The target is ribonuclease VapC from Methanoregulaceae, possibly a single domain of the protein.

Target sequence: MMDRSSGKRRKIPIAYLLDTWVWIEYFEGRSQEARQYIEGCEDLCISAITLAEVSQKYASYGVGKVENRIADMLRRSPLIPVDRRIATLAGMLRHREIPGGMADAIILATARLGHHVIVTGDQHFQDIPDVVFIRHT

The site centers on a helical surface where the target's Leu89, Met92, Leu93 and Leu113 lie among Arg84, Arg85, Arg96 and Arg112. Nearby loops contribute Ile12, His115 and Asp130.

The starting design is a 92-residue minibinder that meets this site mainly with its third and fourth helices: GEEEARAKVRAELAKIWKRLEEASEEGNNEKVAELLLGLNDYTLENIDLLTDEEFSEAVFKFHLYAVMLPKEIRRRVLEEDKRSYRRKFGDR

A model of the two together, with the target as the first chain:
């Protein structure tokens, strides 16, 4: 069935971009707020860099654990790849604005270009506007 | 028609981008900020005449120039960008 509404732009939904810290705290059961976002919000997104970091975190438990964590994440939220624009802006943000590593810069670039709200417990974002900070339970 | 309207939007964006590049090369931060807010307003006003790729490129250009602004000017520009998006999309 063809979409007959060509030429009309869909609304740009504001989504919560949950960083690696939030996913780990959720998996470890250490944050009720992380749980509320992951299990209760419909408008989530995940950066490909977060998949890499979660995979690193759980690698010592074996391939099966890594695959289960990644599958759970992707079942709950769409994945945003690191494309040309995100990669380029991330480099400039790391140079000018955010003190963390490249993963933090990629998260920030992803949020900026998609108008997402970052949800994190990471203090590297404390001087960044429009960030939701959450804590351990 | 619609194709002429789209062509006009693309031409106007190109003019704004050229002016942005010129202001940035001159180090004129307040002019860059003015042009970025104008770019944002124009892009949102004409969002239905842009493809997803064209819209993404406009947003990308906005943030490329914004990141080079001094912190206080950058913060002001980003706050107004947020307000513009909230006005356009925030009730839905």
């Amino acid at each position: 069935m063809m979409d007959r509404s060509s030429g009309k732009r869909r609304k740009i939904p504001i989504a919560y971009l949950l960083d690696t810290w939030v996913w780990i705290e959720y998996f470890e059961g250490r944050s009720q707020e992380a749980r509320q976002y992951i299990e209760g919000c419909e408008d989530l997104c995940i950066s490909a860099i977060t998949l890499a970091e979660v995979s690193q975190k759980y690698a010592s438990y074996g391939v099966g654990k890594v695959e289960n964590r990644i599958a759970d994440m992707l079942r709950r939220s769409p994945l945003i790849p690191v494309d040309r624009r995100i990669a380029t802006l991330a480099g400039m943000l790391r140079h000018r604005e955010i003190p963390g590593g490249m993963a933090d810069a990629i998260i920030l670039a992803t949020a900026r270009l998609g108008h997402h709200v970052i949800v994190t417990g990471d203090q590297h974002f404390q001087d960044i506007p429009d960030v939701v900070f959450i804590r351990h339970t | 028609g619609e194709e002429e309207a789209r062509a006009k939007v693309r031409a106007e964006l190109a003019k704004i981008w050229k002016r942005l590049e010129e202001a940035s090369e001159e180090g004129n931060n307040e002019k860059v900020a003015e042009l970025l807010l104008g770019l944002n307003d124009y892009t949102l006003e004409n969002i239905d005449l842009l493809t997803d790729e064209e819209f993404s490129e406009a947003v990308f250009k906005f943030h490329l120039y914004a990141v080079m602004l001094p912190k206080e000017i950058r913060r002001r520009v980003l706050e107004e960008d947020k307000r513009s998006y909230r006005r356009k999309f925030g009730d839905r």

All structures and binding outcomes here come from computer prediction, not from measurement. Each step swaps binder residues in the running best, which at first is the starting design.

Q: The binder's Tyr85, in helix 4, rests against the target's His115. Is Y85V predicted to let the binder engage the target more strongly?

A: No, less strongly. Valine still reaches His115, but the binder's Phe89 loses the target's Ile12. A large ring may help seat this end of the helix.

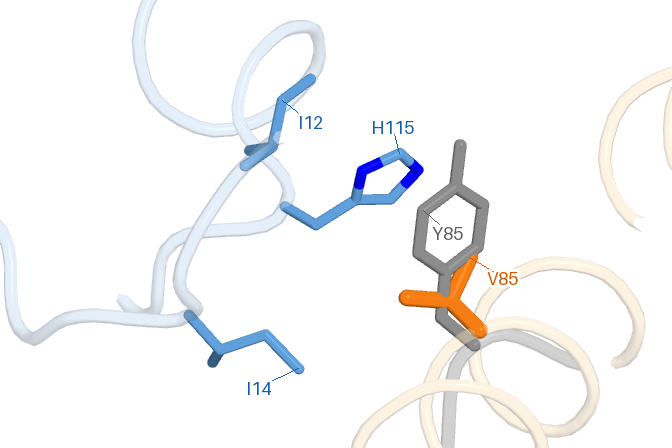
Y85V near the target's Ile12, Ile14 and His115, with the old side chain gray, the new one orange and target residues blue. The close-ups each come from a single predicted structure, whose polar contacts are dashed; a bond that most other predictions lack is treated as absent in the text.

Q: The binder's Ile47, in helix 2, grazes the target's Ile12, and Ser56, in helix 3, grazes the target's Arg85. Could you tell me whether I47V with S56R improves predicted affinity?

A: Yes, it improves, and this becomes the running best. Val47 makes no lasting contact, while Arg56 lies against Arg85, which no longer packs with the binder's Glu57. The longer side chain may cover more surface, but neither swap can be credited alone.

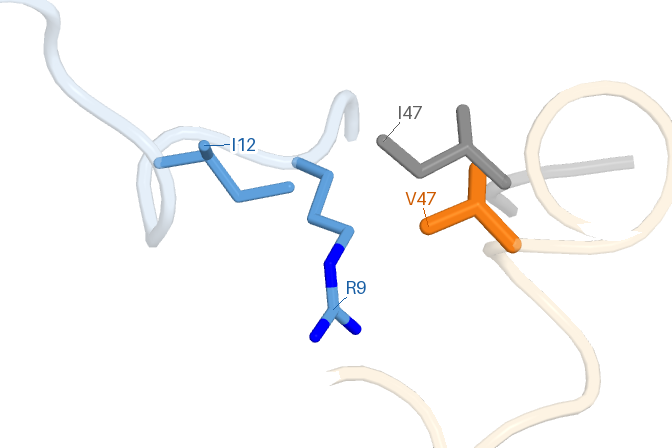
I47V near the target's Arg9 and Ile12.

Q: The binder's Tyr85 now touches both Ile12 and His115 of the target. Is a Y85V variant expected to bind better or worse than the running best?

A: Worse; predicted binding drops. Valine only brushes His115. The binder's Asp81 also loses its hydrogen bond to His115, and Leu78 its contact with the target's Arg112, suggesting that the ring steadies much of helix 4.

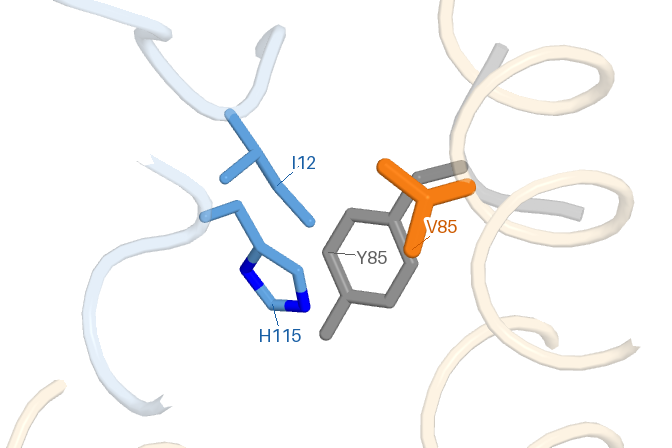
Y85V beside the target's Ile12 and His115.

Q: In binder helix 3, Glu53 forms a salt bridge and a backbone hydrogen bond with the target's Arg85, while Glu57 pairs with both Arg84 and Arg85. Will E53W with E57Q strengthen modelled engagement?

A: No, it weakens. Trp53 leans on Arg85 and keeps the backbone bond, and Gln57 hydrogen-bonds to the same arginine, but their salt bridges are gone, as is the binder's Arg56 contact. Removing both acids from a positive patch is the likely cost.

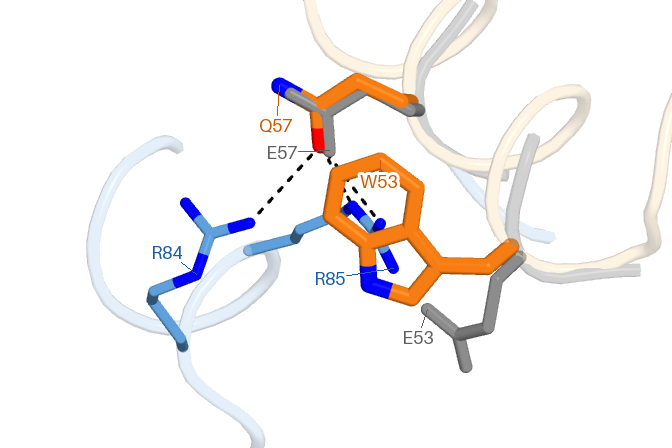
E53W and E57Q by the target's Arg84 and Arg85.

Q: The binder's Phe55, in helix 3, sits against the target's Ile12. Does F55L improve predicted affinity?

A: No, it drops. Leucine finds no consistent partner on the target. An aromatic ring may fill this position better, though the lost contact need not be the cause.

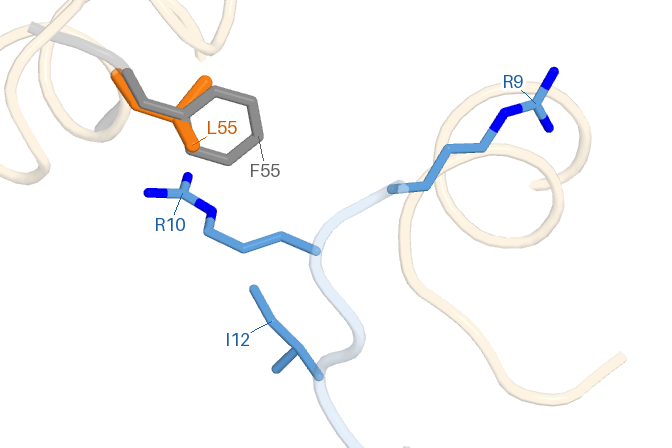
F55L near the target's Arg9, Arg10 and Ile12.

Q: The binder's Glu53 pairs with the target's Arg85. Met68, at the end of helix 3, touches the target's Met92 and Arg96, bonding to the latter through backbone. Should E53F with M68L bind better or worse in the prediction?

A: Neither, it's about the same. Phe53 trades the salt bridge for packing on Arg85, and the binder's Glu57 gains similar contact. Leu68 keeps Met92 and the backbone bond, though the binder's Val67 loses its own bond to Arg96. This hints that Glu57 is the more important acid.

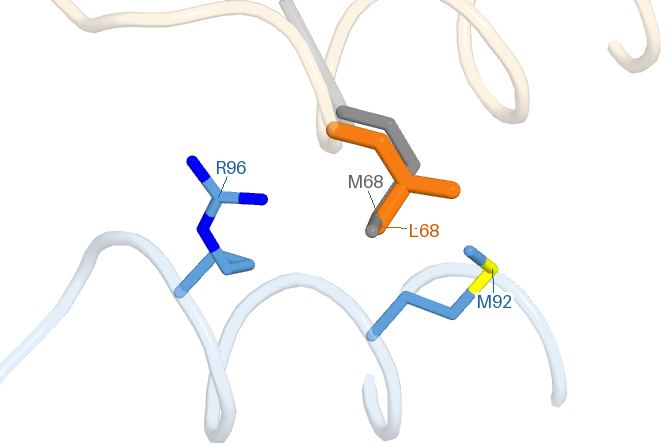
M68L beside the target's Met92 and Arg96.

Q: In binder helix 4, Lys82 forms a salt bridge with the target's Asp130, and Tyr85 touches the target's Ile12 and His115. Will K82R with Y85S give stronger predicted engagement?

A: No, weaker. Arg82 keeps the bridge and reaches the target's Pro129, and the binder's Arg86 also pairs with Asp130. However, Ser85 scarcely meets His115, and the binder's Arg56 leaves the target's Arg85. Given the valine results, the missing ring is the likelier cause.

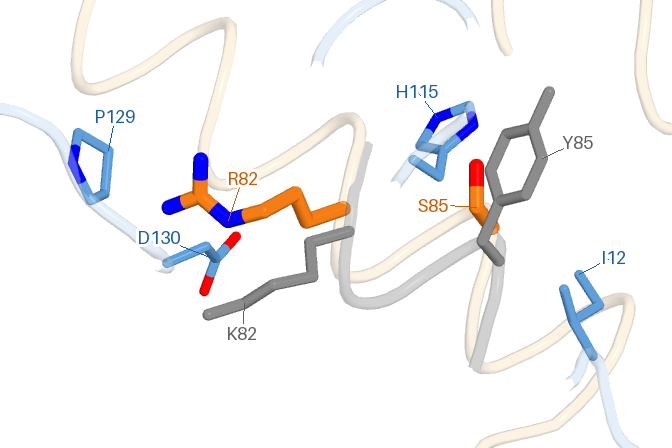
K82R and Y85S with the target's Ile12, His115, Pro129 and Asp130.

Q: The binder's last residue, Arg92, lies against the target's Ile14 and Tyr16, while Tyr85 meets Ile12 and His115. Can you tell me whether Y85V with R92Q improves computed affinity?

A: No, it falls. Val85 retains only His115, Gln92 holds nothing steadily, and the binder's Leu78 loses the target's Arg112. Y85V alone is already unfavorable, so R92Q need not contribute.

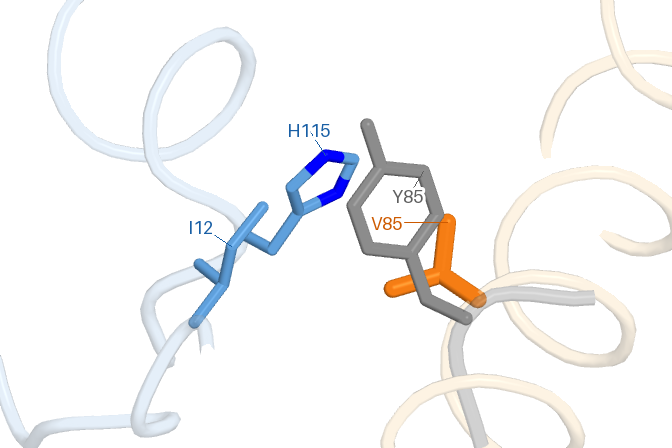
Y85V next to the target's Ile12 and His115.

Q: The binder's Leu69, in the loop after helix 3, makes a backbone hydrogen bond to the target's Arg96. Is L69E predicted to bind better or worse than the running best?

A: Neither; it stays level. Glu69 keeps the bond but adds no salt bridge. A contact made through backbone probably depends little on the side chain.

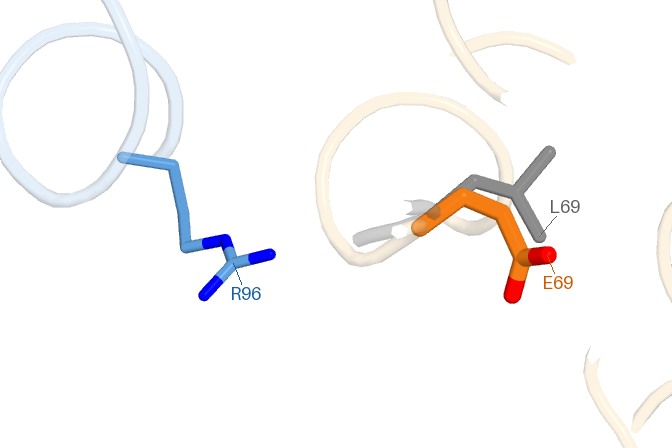
L69E beside the target's Arg96.

Q: The binder's Val67, in helix 3, nestles against the target's Met92, Leu93 and Arg96, with a backbone bond to Arg96. Is V67A expected to engage the target more strongly?

A: No, about as strongly. Alanine only skims those residues and the target's Leu89, while the binder's Asp91 picks up the target's Lys11. A small nonpolar side chain apparently suffices here.

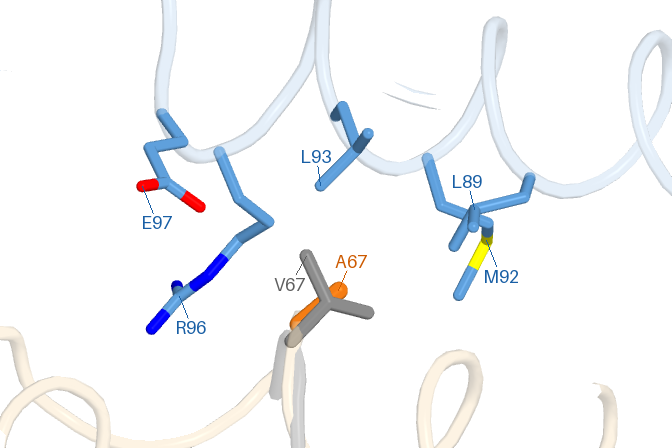
V67A among the target's Leu89, Met92, Leu93, Arg96 and Glu97.

Q: The binder's Tyr85 spans the target's Ile12 and His115. Does Y85W improve predicted affinity?

A: No, it is steady. Tryptophan keeps His115 but not Ile12. Since valine fares worse even when it touches His115, aromatic bulk seems to matter more than the Ile12 contact.

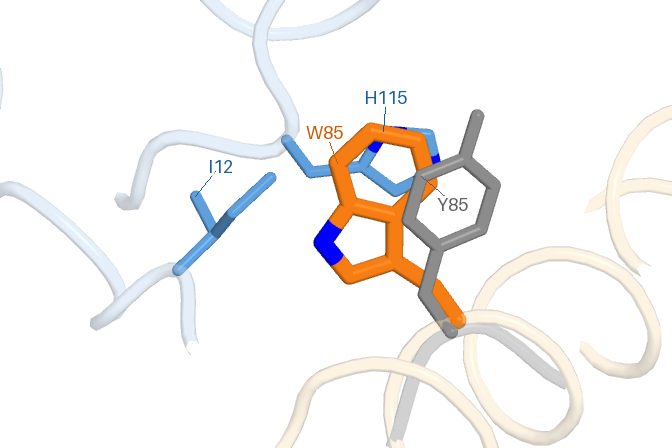
Y85W by the target's Ile12 and His115.

Q: The binder's Pro70, in the loop between helices 3 and 4, lightly touches the target's Arg96. Is a P70V variant modelled to bind better or worse?

A: Far worse; the prediction cannot place the binder reliably on the target. So slight a contact does not explain this. Proline restricts the backbone and may set the turn that positions both helices.

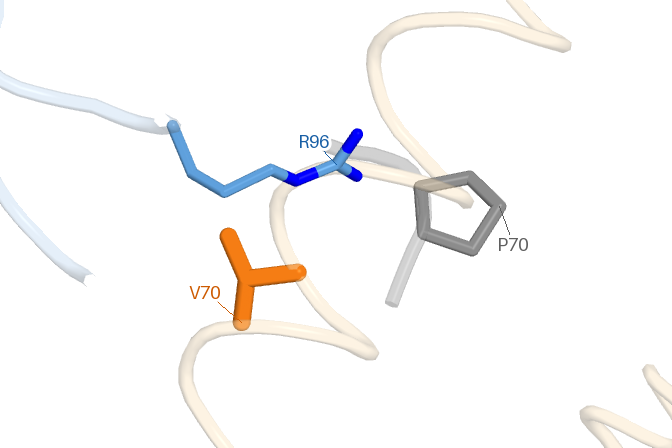
P70V laid onto the earlier design's pose, near the target's Arg96.

Q: The binder's Glu79, in helix 4, sits near the like-charged Asp130 of the target. Will E79K strengthen predicted engagement?

A: No, it is about as strong. The acids no longer face each other, but lysine forms no lasting contact. Any repulsion is probably weak, perhaps screened by water.

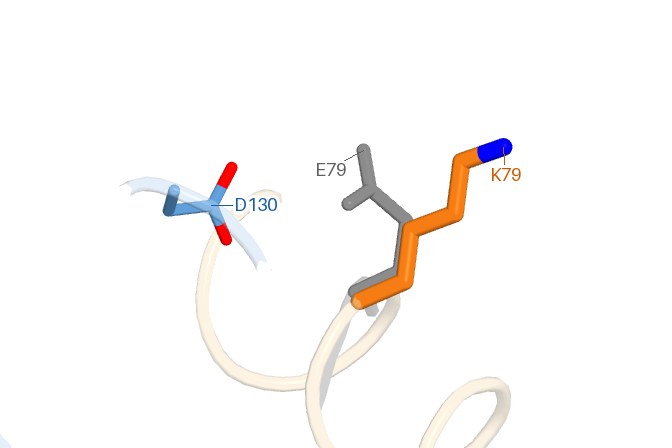
E79K near the target's Asp130.

Q: The binder's terminal Arg92 touches the target's Ile14 and Tyr16. Could you say whether R92Y improves modelled affinity?

A: No, it holds steady, although tyrosine keeps neither contact. Chain ends are often mobile, and this one seems to contribute little.

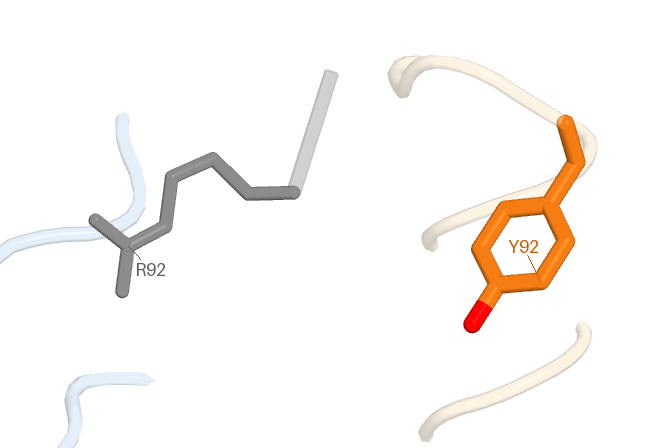
R92Y, with the old binder laid onto the new pose and no target residue close enough to draw.

Q: In binder helix 3, Leu64 contacts the target's Leu89 and Met92, and Val67 its Met92, Leu93 and Arg96. Is L64Y with V67D predicted to bind better or worse than the running best?

A: Worse, and the binder shifts position. Asp67 gains a salt bridge with Arg96 but loses Leu93, and Tyr64 keeps only Met92. The binder's His63 loses the target's Leu113, and Met68 loses Arg96. Extra bulk or a charge probably suits this hydrophobic patch poorly, though the two effects cannot be separated.

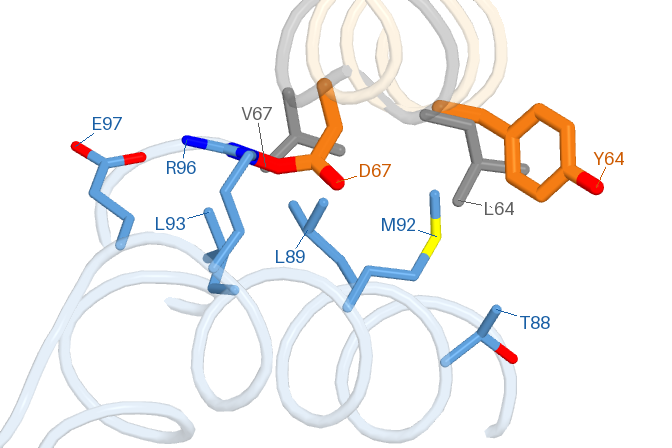
L64Y and V67D facing the target's Thr88, Leu89, Met92, Leu93, Arg96 and Glu97.

Q: The binder's Phe60, in helix 3, covers the target's Arg85, Thr88 and Leu113. Arg74, in helix 4, pairs with the target's Glu97 close to Arg96. Is F60M with R74A expected to engage more strongly?

A: No, less strongly. Met60 retains only Arg85 and Ala74 has no steady partner, although the binder's Leu64 now reaches Thr88. Losing the ring's broad packing, the salt bridge or both could be responsible.

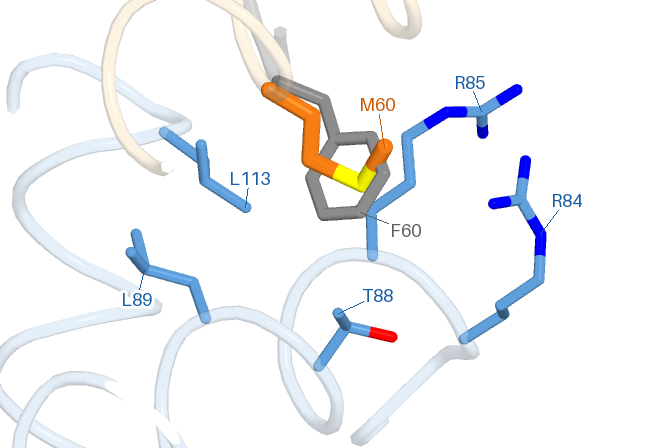
F60M with the target's Arg84, Arg85, Thr88, Leu89 and Leu113.

Q: The binder's Phe55 leans on the target's Ile12. Does F55Y improve predicted affinity?

A: Yes, it improves, and this becomes the running best. Tyr55 has no persistent target contact, while the binder's Phe89 gains the target's Met2. Leucine also gives up Ile12 yet fares worse, so the contacts don't explain the difference. The ring and its hydroxyl may act indirectly, through the binder's own packing.

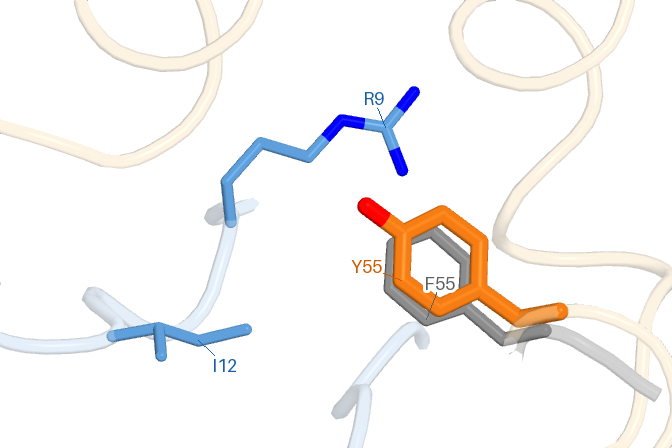
F55Y near the target's Arg9 and Ile12.

Q: The binder's Arg56, in helix 3, lies along the target's Arg85. Should R56G bind better or worse in the model?

A: Neither, it's about the same. Glycine hardly reaches Arg85, and the binder's Phe89 loses the target's Met2. Arg56 therefore looks dispensable in this design, which cautions against crediting it for the earlier gain.

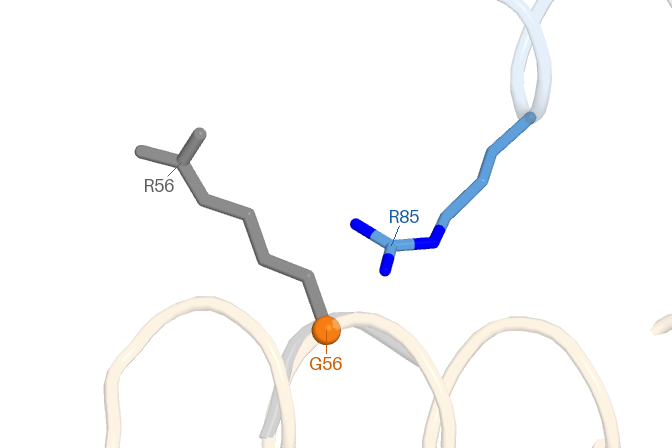
R56G beside the target's Arg85.

The best design overall carries I47V, F55Y and S56R. It is predicted to bind better than the start, with a confidently modelled interface.

Final sequence: GEEEARAKVRAELAKIWKRLEEASEEGNNEKVAELLLGLNDYTLENVDLLTDEEYREAVFKFHLYAVMLPKEIRRRVLEEDKRSYRRKFGDR

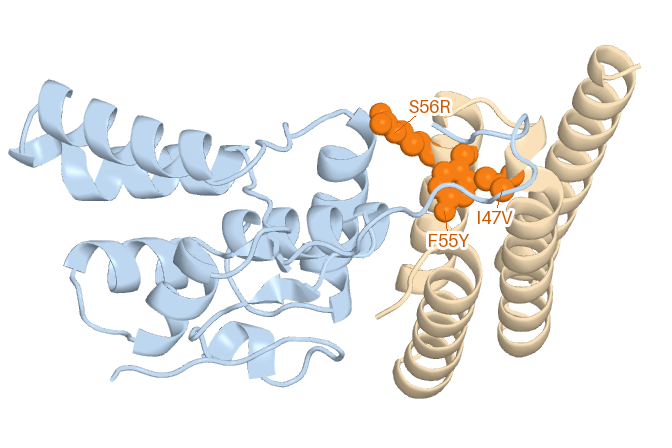
The final complex, with the target pale blue, the binder pale orange and the side chains changed from the start as orange spheres.

Q: What does this target want from a binder?

A: The predictions favor a largely nonpolar helix face, made of the binder's Val59, Phe60, His63, Leu64, Val67 and Met68, over the target's Leu89, Met92, Leu93 and Leu113. Charged partners flank it: the binder's Glu57 for the target's Arg84 and Arg85, Glu53 also for Arg85, and Arg74 for Glu97. Support for Phe60, Leu64, Glu57 and Arg74 comes from paired swaps, so their individual worth is uncertain.

On the binder, the predictions also favor proline at 70, a large aromatic at 85 against the target's His115, and a ring at 55, with tyrosine the best of those tried. Binder positions 56, 69, 79 and 92 tolerate the single swaps tested, and 67 accepts alanine. The changes to avoid are replacing Pro70, shrinking Tyr85, putting leucine at 55, removing both acids at 53 and 57, giving up Phe60 and Arg74 together, and combining bulk at 64 with charge at 67.